Biochemist: The target is RayT, a REP element-mobilizing transposase from Prosthecobacter, or possibly one domain of it, and the binder is a nanobody.
Target sequence: MPQSLARVVIHTVFSTQGREPVFQNTAFRDELHAYLGGCAKTLDCLPLQIGGVEDHVHLLTTLSRTITIADFVKEVKRVSTAWIQTRGGLFRKFHWQAGYGCFSVSESKVPAVIQYILGQAEHHRQHTFQEELRSILSAHGQAWDERYVWD
Starting nanobody, numbered sequentially along the chain: QVQLQESGGGLVQAGGSLRLSCAASGNTSNILLMGWYRQAPGKEREFVAGILRDGLRLYADSVKGRFTISRDNAKNTVYLQMNSLKPEDTAVYYCAVYKYPSAFSYNTKLYWGQGTQVTVSS

A model of the two together, with the target as the first chain:
Amino acid sequence: MPQSLARVVIHTVFSTQGREPVFQNTAFRDELHAYLGGCAKTLDCLPLQIGGVEDHVHLLTTLSRTITIADFVKEVKRVSTAWIQTRGGLFRKFHWQAGYGCFSVSESKVPAVIQYILGQAEHHRQHTFQEELRSILSAHGQAWDERYVWD
Amino acid sequence: QVQLQESGGGLVQAGGSLRLSCAASGNTSNILLMGWYRQAPGKEREFVAGILRDGLRLYADSVKGRFTISRDNAKNTVYLQMNSLKPEDTAVYYCAVYKYPSAFSYNTKLYWGQGTQVTVSS
């Protein structure tokens, strides 16, 4: 059997449905980020850095050789939605947006993306999630449709 | 709290070599990335090289092929072998560690050493 070698690092971004700022409580936000990391680890997608603010998350992980991007994101959303909904109250109706952004990260850029995710609170003092995602999409040369990208 | 101690800086002629060391002590658990940044006068601090927990070595494009990073896990020490040095490599070189606060956190904190001067003369 030939040796098949792969190393793929991805930066995945998605918001709460309607960008509702449901993660304002920072202790709960920290629990969420730990839970998302655990989900990624269970899928053999090594978590490197996870962060975000009240209305969205950033996941920097490897991508397992045996899972698609779509299945990775679907499973992370499914499991975390169930976990969030166990908190009761307003969280019973919690949903992520249906879509996501997912971008390859070259090895030399991994430290820069770690620092970017570390700085999310400061970044979002003056920038919305929508401004951020448009900027990331533009930097990757990715066209988008405003009617659907926020869904 | 992790403590970082750099060594190995100095003055060298262009084309020469230096080897930097950074030893981590204190709380060294849960290190994600250990490596080097540099800052030339009037410039922003920039990434040079690093090693991820899983052993993957990362290099800035400007040093690829000339610098080699390595790690001694028993000593919690990383080394930067710098070959074919150029005057534009002149900078203060800082050891940096990205470290998770606990085994179940994935939101790192960044720790810096005090820096070591590298000067490359023409």
């Amino acid at each position: 059997m030939p040796q098949s070698l792969a190393r793929v690092v991805i930066h995945t971004v998605f918001s709460t449905q309607g960008r509702e700022p449901v993660f304002q409580n920072t202790a709960f936000r920290d629990e969420l980020h730990a839970y998302l990391g655990g989900c990624a680890k269970t899928l053999d997608c090594l978590p490197l850095q996870i962060g975000g603010v009240e209305d969205h998350v950033h996941l920097l992980t490897t991508l397992s050789r045996t899972i698609t991007i779509a299945d990775f994101v679907k499973e992370v959303k499914r499991v975390s939605t169930a976990w969030i909904q166990t908190r009761g109250g307003l969280f019973r109706k919690f949903h992520w947006q249906a879509g996501y952004g997912c971008f390859s990260v070259s090895e030399s850029k991994v430290p820069a993306v770690i620092q970017y995710i570390l700085g999310q609170a400061e970044h979002h003092r003056q920038h919305t999630f929508q401004e951020e995602l448009r900027s990331i999409l533009s930097a990757h040369g990715q066209a988008w449709d405003e009617r659907y990208v926020w869904d | 709290q992790v403590q970082l101690q750099e060594s190995g800086g100095g003055l060298v002629q262009a084309g020469g070599s230096l080897r930097l060391s950074c030893a981590a002590s204190g709380n060294t658990s849960n290190i994600l990335l250990m490596g080097w940044y540099r800052q030339a006068p009037g410039k922003e601090r920039e990434f040079v090289a690093g090693i991820l927990r899983d052993g993957l070595r990362l290099y800035a494009d400007s040093v690829k092929g000339r610098f080699t990073i390595s790690r001694d896990n028993a000593k919690n020490t990383v080394y930067l072998q710098m070959n074919s040095l150029k005057p534009e490599d002149t900078a203060v070189y800082y050891c940096a560690v990205y470290k998770y606060p606990s085994a179940f956190s994935y939101n790192t904190k960044l720790y810096w050493g005090q820096g070591t001067q590298v000067t490359v003369s023409s």
What does the site look like?

Structural biologist: On the target, it includes a strand from Leu48 to Ile50, helical stretches from Asp30 to Gly37 and Glu107 to Leu118, and the loop residues Arg7, Leu46 and Pro47. All structures and shifts in binding here are computed, with no measurement to confirm them.

Biochemist: The first round changes the nanobody's Leu33→Ile in CDR1 and Tyr59→His in CDR2. How does it compare?

Structural biologist: It is about level by the score, so the start remains the working design. Leu33 rests on the target's Pro111, whereas isoleucine only brushes Ile114. Either residue at 59 just grazes the target's Ser108, and the binder's Thr108 stops packing against Gln49. These small shifts seem to matter little overall.

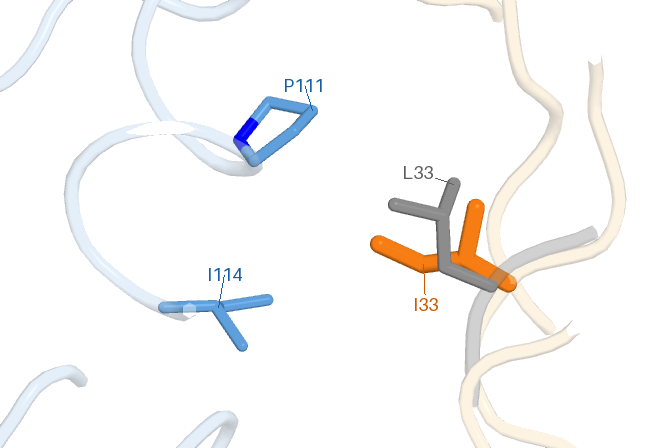
Leu33→Ile near the target's Pro111 and Ile114, with the old side chain gray, the new one orange and target residues blue. Throughout, dashed lines are the polar contacts of just the one model drawn; only those that persist from model to model count as bonds in the text.

Biochemist: What about Tyr100→Asp with Tyr106→Trp, both in CDR3?

Structural biologist: That pair is far inferior by the score, with no reliable pose. Tyr100 normally hydrogen-bonds to the target's backbone at Pro47 and Leu48. Tyr106 lies against Gly37, Pro47 and Ile50, and pairs its backbone with Ile50. Aspartate may be too short, tryptophan too bulky, or both.

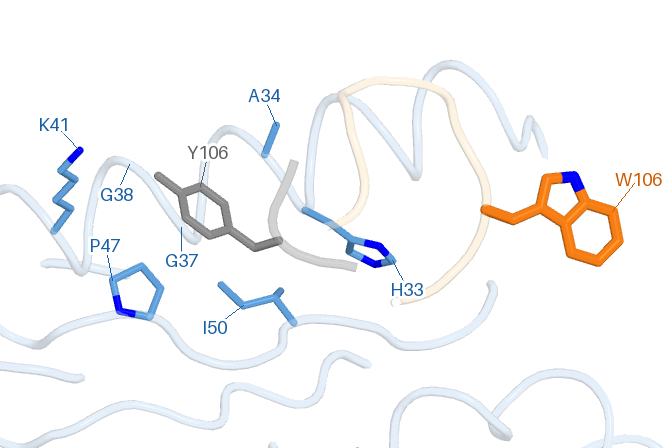
Tyr106→Trp overlaid on the earlier pose, near the target's Gly37, Pro47 and Ile50.

Biochemist: And Tyr106→Trp with Leu58→Lys in CDR2?

Structural biologist: Also far inferior by the score, and the binder finds no dependable placement. Leu58 covers the target's Glu107, Val110 and Pro111. Lysine could in principle pair with the glutamate, but would bring charge to an otherwise nonpolar patch. Its effect can't be separated from the tryptophan's.

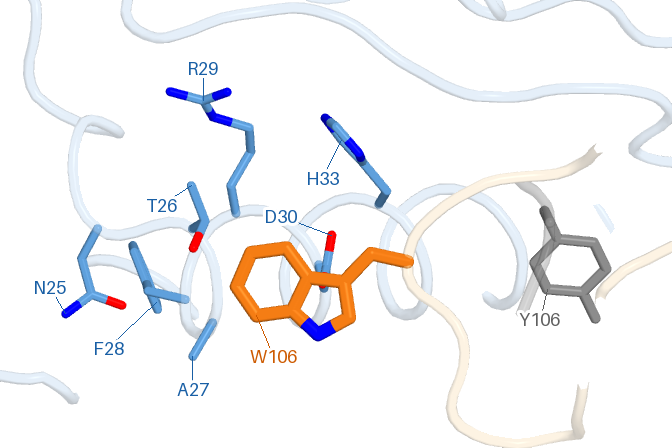
Tyr106→Trp overlaid on the earlier pose, with the target's Asn25 through Asp30 and His33.

Biochemist: How does Tyr59→Arg with Tyr106→Arg fare?

Structural biologist: By the score it is greatly inferior, and its pose is uncertain. Tyr59 has only a glancing contact to lose, so I suspect position 106, where a flexible, charged chain replaces a well-packed ring. The pair doesn't prove that.

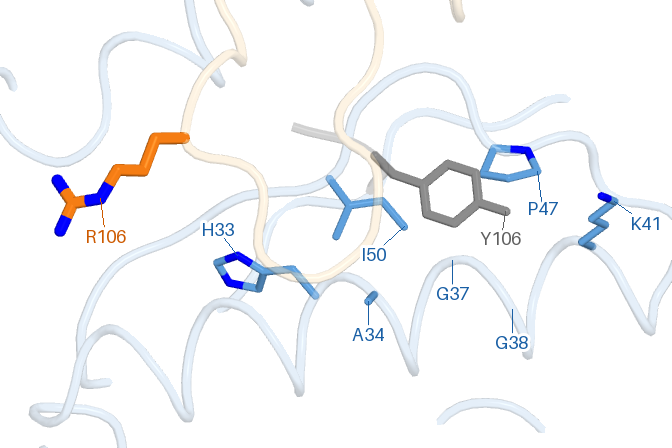
Tyr106→Arg overlaid on the earlier pose, near the target's Gly37, Pro47 and Ile50.

Biochemist: What does Asp54→Asn do on its own, in CDR2?

Structural biologist: It gives a design far inferior by the score, lacking a trustworthy pose. Asp54 forms a salt bridge with the target's Arg7. Asparagine is nearly the same size but neutral, so the negative charge appears to be what counts.

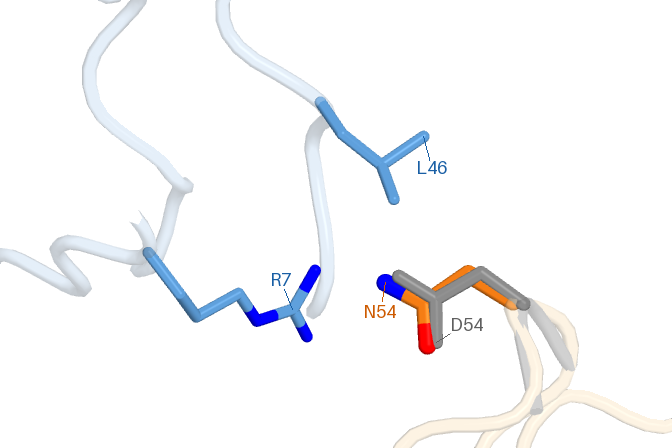
Asp54→Asn overlaid on the earlier pose, beside the target's Arg7 and Leu46.

Biochemist: Next is Leu33→Tyr with Pro101→Gly in CDR3.

Structural biologist: The result is much inferior by the score, and no clear complex emerges. Tyrosine may crowd the target's Pro111, where leucine fits. Pro101 has no consistent target contact, but trading rigid proline for glycine could loosen the loop. Either might be responsible.

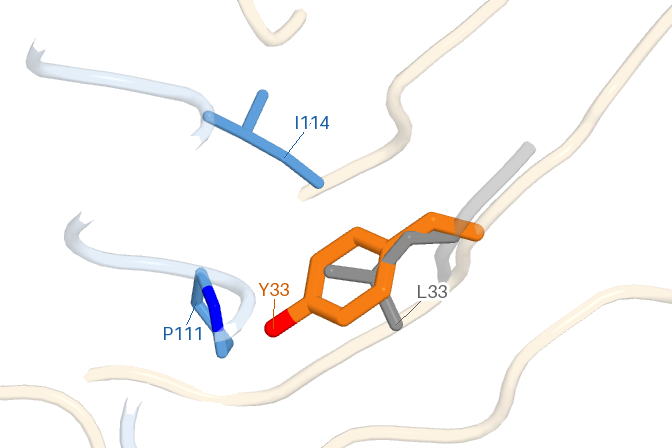
Leu33→Tyr overlaid on the earlier pose, near the target's Pro111 and Ile114.

Biochemist: And Tyr100→Ala with Phe104→Leu, also in CDR3?

Structural biologist: Far inferior by the score, with the placement unresolved. Alanine has no hydroxyl to continue Tyr100's hydrogen bonds to the target's backbone. Phe104 only skims the target's Ala34, though losing its ring could contribute too.

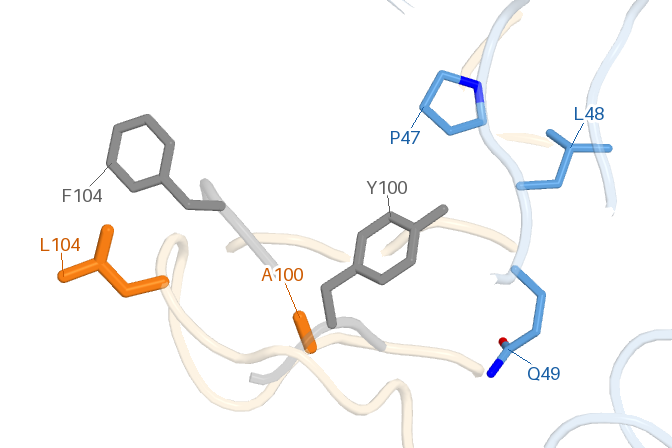
Tyr100→Ala and Phe104→Leu overlaid on the earlier pose, near the target's Pro47, Leu48 and Gln49.

Biochemist: What comes of Leu32→Ile in CDR1 with Asp54→Gly?

Structural biologist: This variant is inferior by the score by a wide margin, and its pose is unreliable. Glycine cannot form the salt bridge to the target's Arg7, which could suffice, given the asparagine result. Whether isoleucine can take over Leu32's packing against the target's Leu48 stays open.

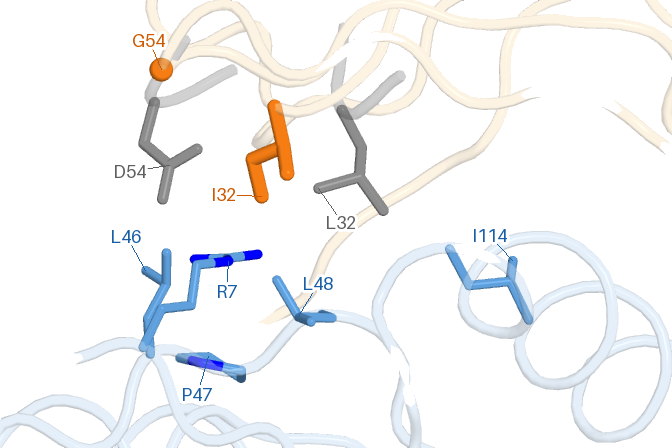
Leu32→Ile and Asp54→Gly, with the target's Arg7, Leu46 and Leu48.

Biochemist: How about Leu56→Ala with Tyr59→Ile, both in CDR2?

Structural biologist: The pair is plainly superior by the score and becomes the working design. Leu56 presses on the target's Arg7 and Glu107, while alanine just grazes Arg7. Ile59 stays marginal at Ser108, and the binder's Thr108 loses its packing on Gln49. Less bulk may suit the charged surroundings of Arg7, but neither change can take sole credit.

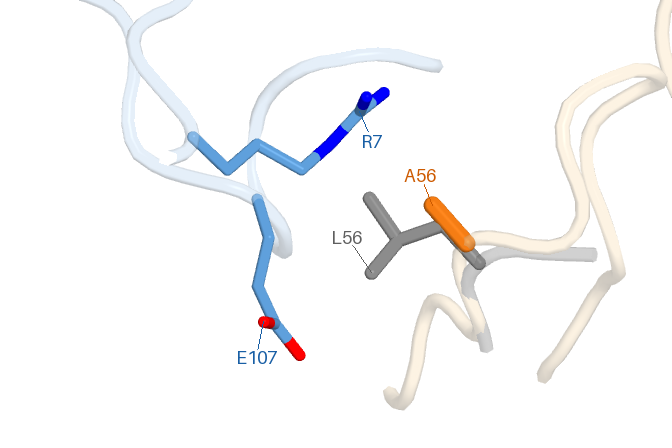
Leu56→Ala beside the target's Arg7 and Glu107.

Biochemist: On that background, what does Arg53→Val in CDR2 do?

Structural biologist: It is superior by the score, so it is carried forward too. Arginine brushes the target's Pro47 and valine brushes Leu46, so the contacts explain little. Perhaps it helps to remove a positive charge next to the binder's Asp54, which pairs with an arginine on the target.

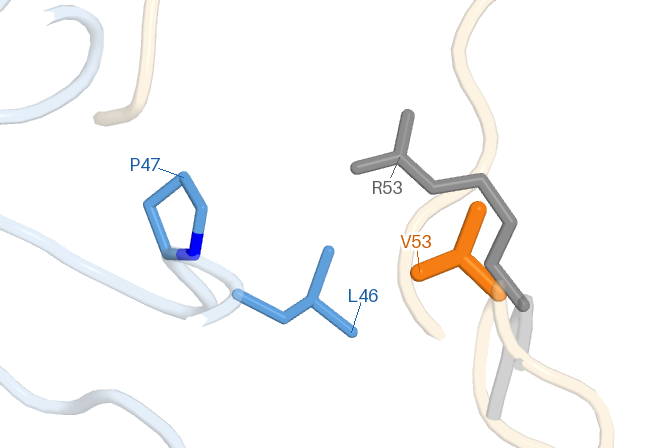
Arg53→Val near the target's Leu46 and Pro47.

Biochemist: Then Leu33→Met with Ala103→Pro in CDR3?

Structural biologist: By the score this is clearly superior, and both changes join the working design. Met33 touches the target's Pro111 more lightly than leucine, and neither residue at 103 holds a contact. Elsewhere, the binder's Tyr106 gains packing on His33 and Gln49, and Asn107 gains a hydrogen bond to Asp30. Tyr98 loses its packing on Leu118, and the hydrogen bonds from Tyr100 to Pro47 and Tyr106 to Ile50 disappear. Proline may reshape CDR3, but its effect isn't isolated.

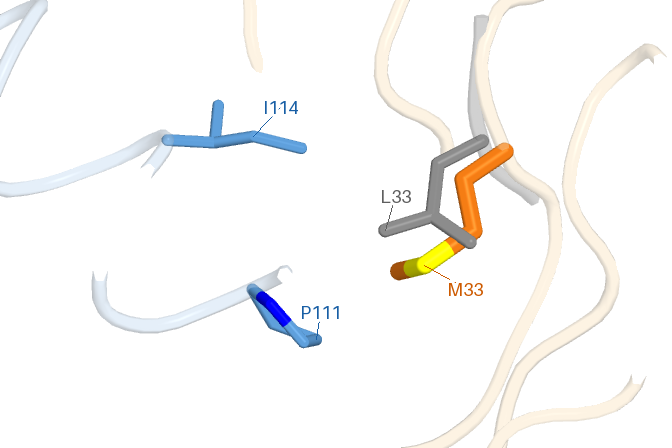
Leu33→Met near the target's Pro111 and Ile114.

Biochemist: What about Tyr98→Gln with Tyr106→Arg, both in CDR3?

Structural biologist: They leave it far inferior by the score, without a credible pose. Tyr98 lies against the target's Ile114 and Gln115 and hydrogen-bonds to the latter, while Tyr106 spans the helix around Ala34 and the strand around Gln49. Both replacements can hydrogen-bond, but probably cannot match the rings' packing.

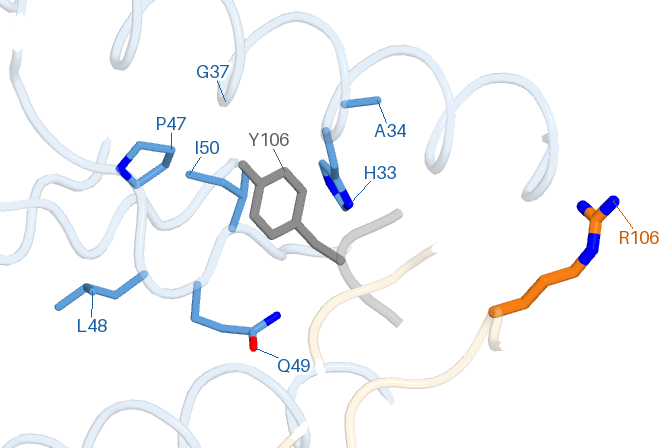
Tyr106→Arg overlaid on the earlier pose, among the target's His33, Ala34, Gln49 and Ile50.

Biochemist: And Phe104→Gly alone?

Structural biologist: It is far inferior by the score. Both residues only skim the target's Ala34, so the effect looks indirect. The binder's Tyr106 loses its packing on His33 and Ala34, and Leu52 loses its packing on Val110, although Met33 settles onto Pro111 and the hydrogen bonds to Pro47 and Ile50 return. Phenylalanine may brace CDR3 where glycine lets it slacken.

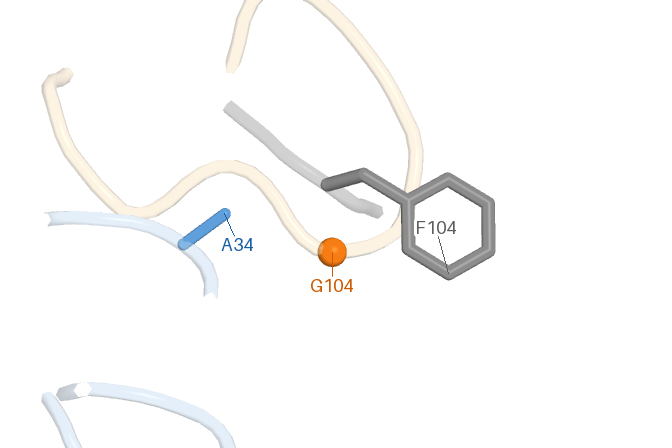
Phe104→Gly beside the target's Ala34.

Biochemist: How does Thr108→Ala with Leu110→Phe, in the binder's CDR3, turn out?

Structural biologist: Greatly inferior by the score, with no settled pose. Thr108 hydrogen-bonds to the target's Gln49 and rests against Leu118, and alanine lacks both its hydroxyl and its branch. Leu110 hardly meets the target's Gln115, but a larger ring there might also interfere.

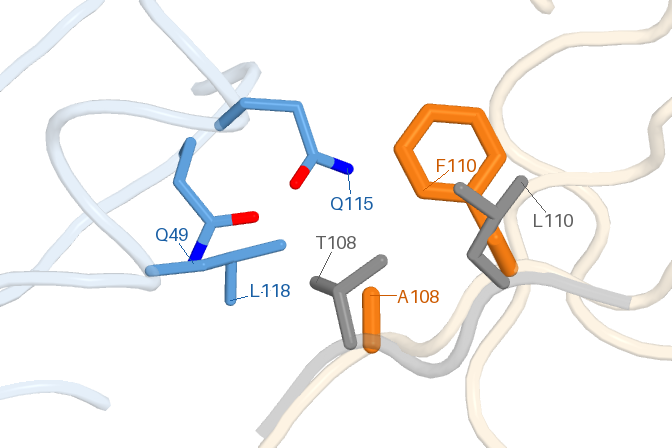
Thr108→Ala and Leu110→Phe overlaid on the earlier pose, near the target's Gln49, Gln115 and Leu118.

Biochemist: What happens with Ala56→Leu, restoring the starting residue?

Structural biologist: The reversal is far inferior by the score. Where alanine grazes the target's Arg7 and Glu107, leucine packs against Arg7. The binder's Met33 regains packing on Pro111 and Tyr106 its bond to Ile50, but Leu52 loses its packing on Val110, and Tyr106 on His33 and Gln49. The added bulk seems to nudge the whole binder. Here alanine's advantage is isolated, which suggests it also helps when paired with Tyr59→Ile.

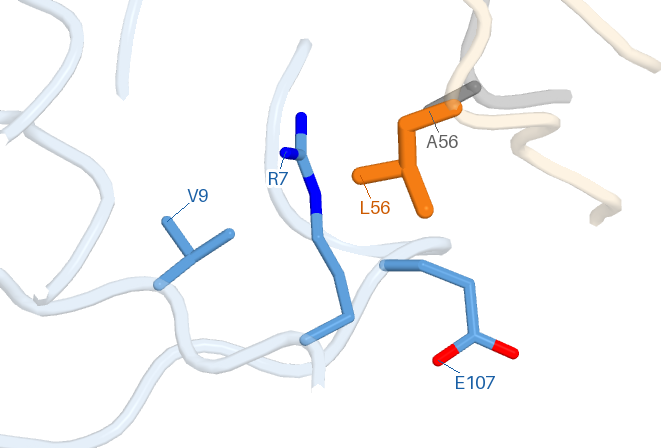
Ala56→Leu beside the target's Arg7, Val9 and Glu107.

Biochemist: And Tyr106→Ile by itself?

Structural biologist: That is much inferior by the score, and no convincing pose remains. Tyr106 normally contacts the target's His33, Ala34, Gly37, Pro47, Gln49 and Ile50. Isoleucine is hydrophobic but shorter and branched, so hydrophobicity alone apparently cannot replace the tyrosine.

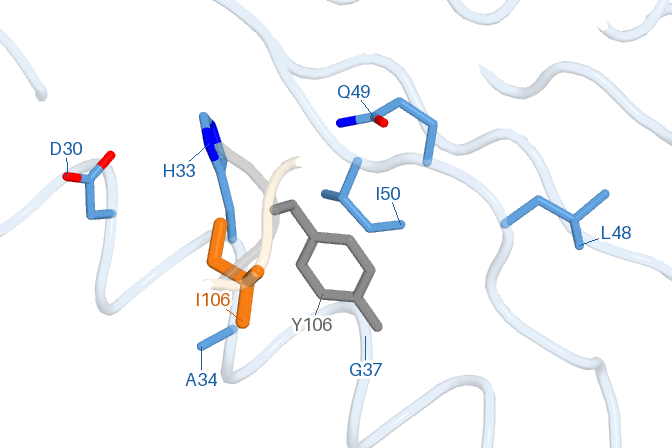
Tyr106→Ile overlaid on the earlier pose, among the target's His33, Ala34, Gly37 and Ile50.

Biochemist: What about Leu32→Gly with Tyr106→Phe?

Structural biologist: By the score it is far inferior, with a doubtful pose. Glycine removes the side chain that meets the target's Leu48, while phenylalanine keeps the ring at 106 and drops only the hydroxyl. Since they come together, we can't tell whether that hydroxyl matters.

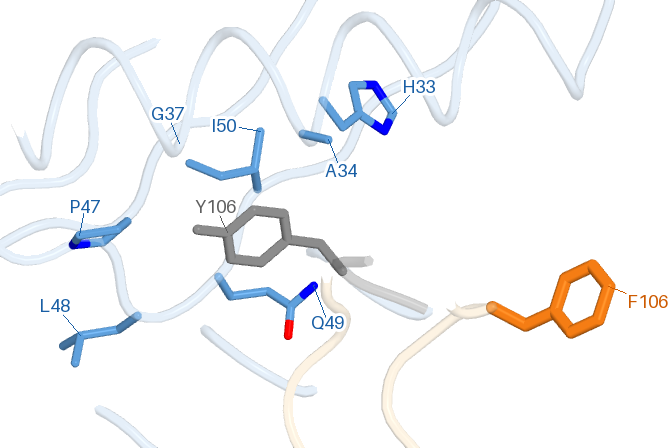
Tyr106→Phe overlaid on the earlier pose, among the target's His33, Gly37, Pro47 and Ile50.

Biochemist: And Phe104→Leu with Thr108→Asn?

Structural biologist: This pair is far inferior by the score and cannot be placed reliably. Asparagine might still hydrogen-bond to the target's Gln49, but lacks threonine's methyl group for packing against Leu118. Leucine at 104, near the target's Ala34, may also support the loop less well.

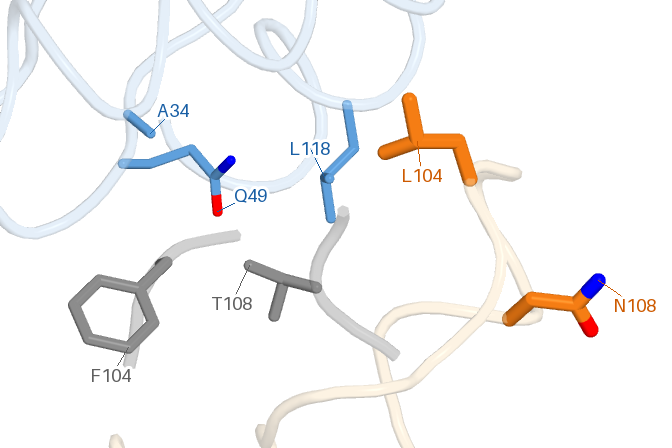
Thr108→Asn and Phe104→Leu overlaid on the earlier pose, near the target's Ala34, Gln49 and Leu118.

Biochemist: Which design is best overall?

Structural biologist: The one carrying Leu33→Met, Arg53→Val, Leu56→Ala, Tyr59→Ile and Ala103→Pro. It is far superior to the start by the score, and its interface is predicted with confidence.
Its sequence is: QVQLQESGGGLVQAGGSLRLSCAASGNTSNILMMGWYRQAPGKEREFVAGILVDGARLIADSVKGRFTISRDNAKNTVYLQMNSLKPEDTAVYYCAVYKYPSPFSYNTKLYWGQGTQVTVSS

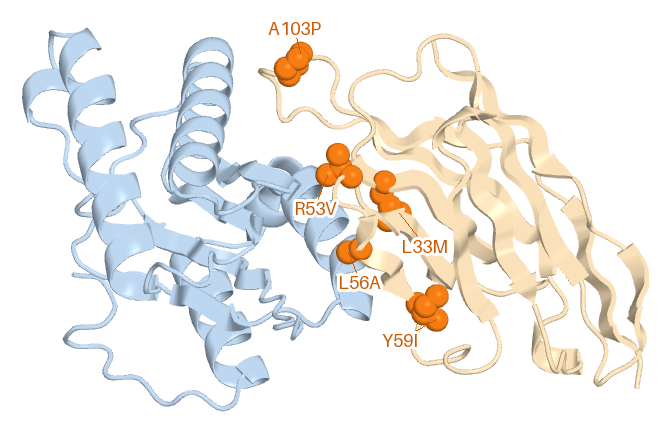
The whole final complex, with the target pale blue, the binder pale orange and side chains that differ from the start as orange spheres.

Biochemist: So what does this target want from a binder?

Structural biologist: The predictions favor a negative charge at binder position 54 facing the target's Arg7, a small residue at 56, and valine over arginine at 53. In CDR3 they favor tyrosine at 106, bridging helix and strand, and phenylalanine over glycine at 104, despite its slight contact. Single changes support each of these.

Other positions carry the modelled interface, though their roles are not isolated. Tyr98 rests on the target's Ile114 and Gln115, while Tyr100, Asn107 and Thr108 hydrogen-bond to the Leu48 backbone, Asp30 and Gln49, respectively. The binder's Leu32, Leu52 and Leu58 supply nonpolar packing against Leu48, Val110 and Pro111. From the framework, Phe47 also covers Pro111, and Asp61 hydrogen-bonds to Ser108.

For predicted binding, avoid neutralizing Asp54, putting leucine back at 56, introducing glycine at 104 or giving up the tyrosine at 106. The favored changes all lie at lightly contacting or peripheral positions in the final design, around anchors that stay as they are.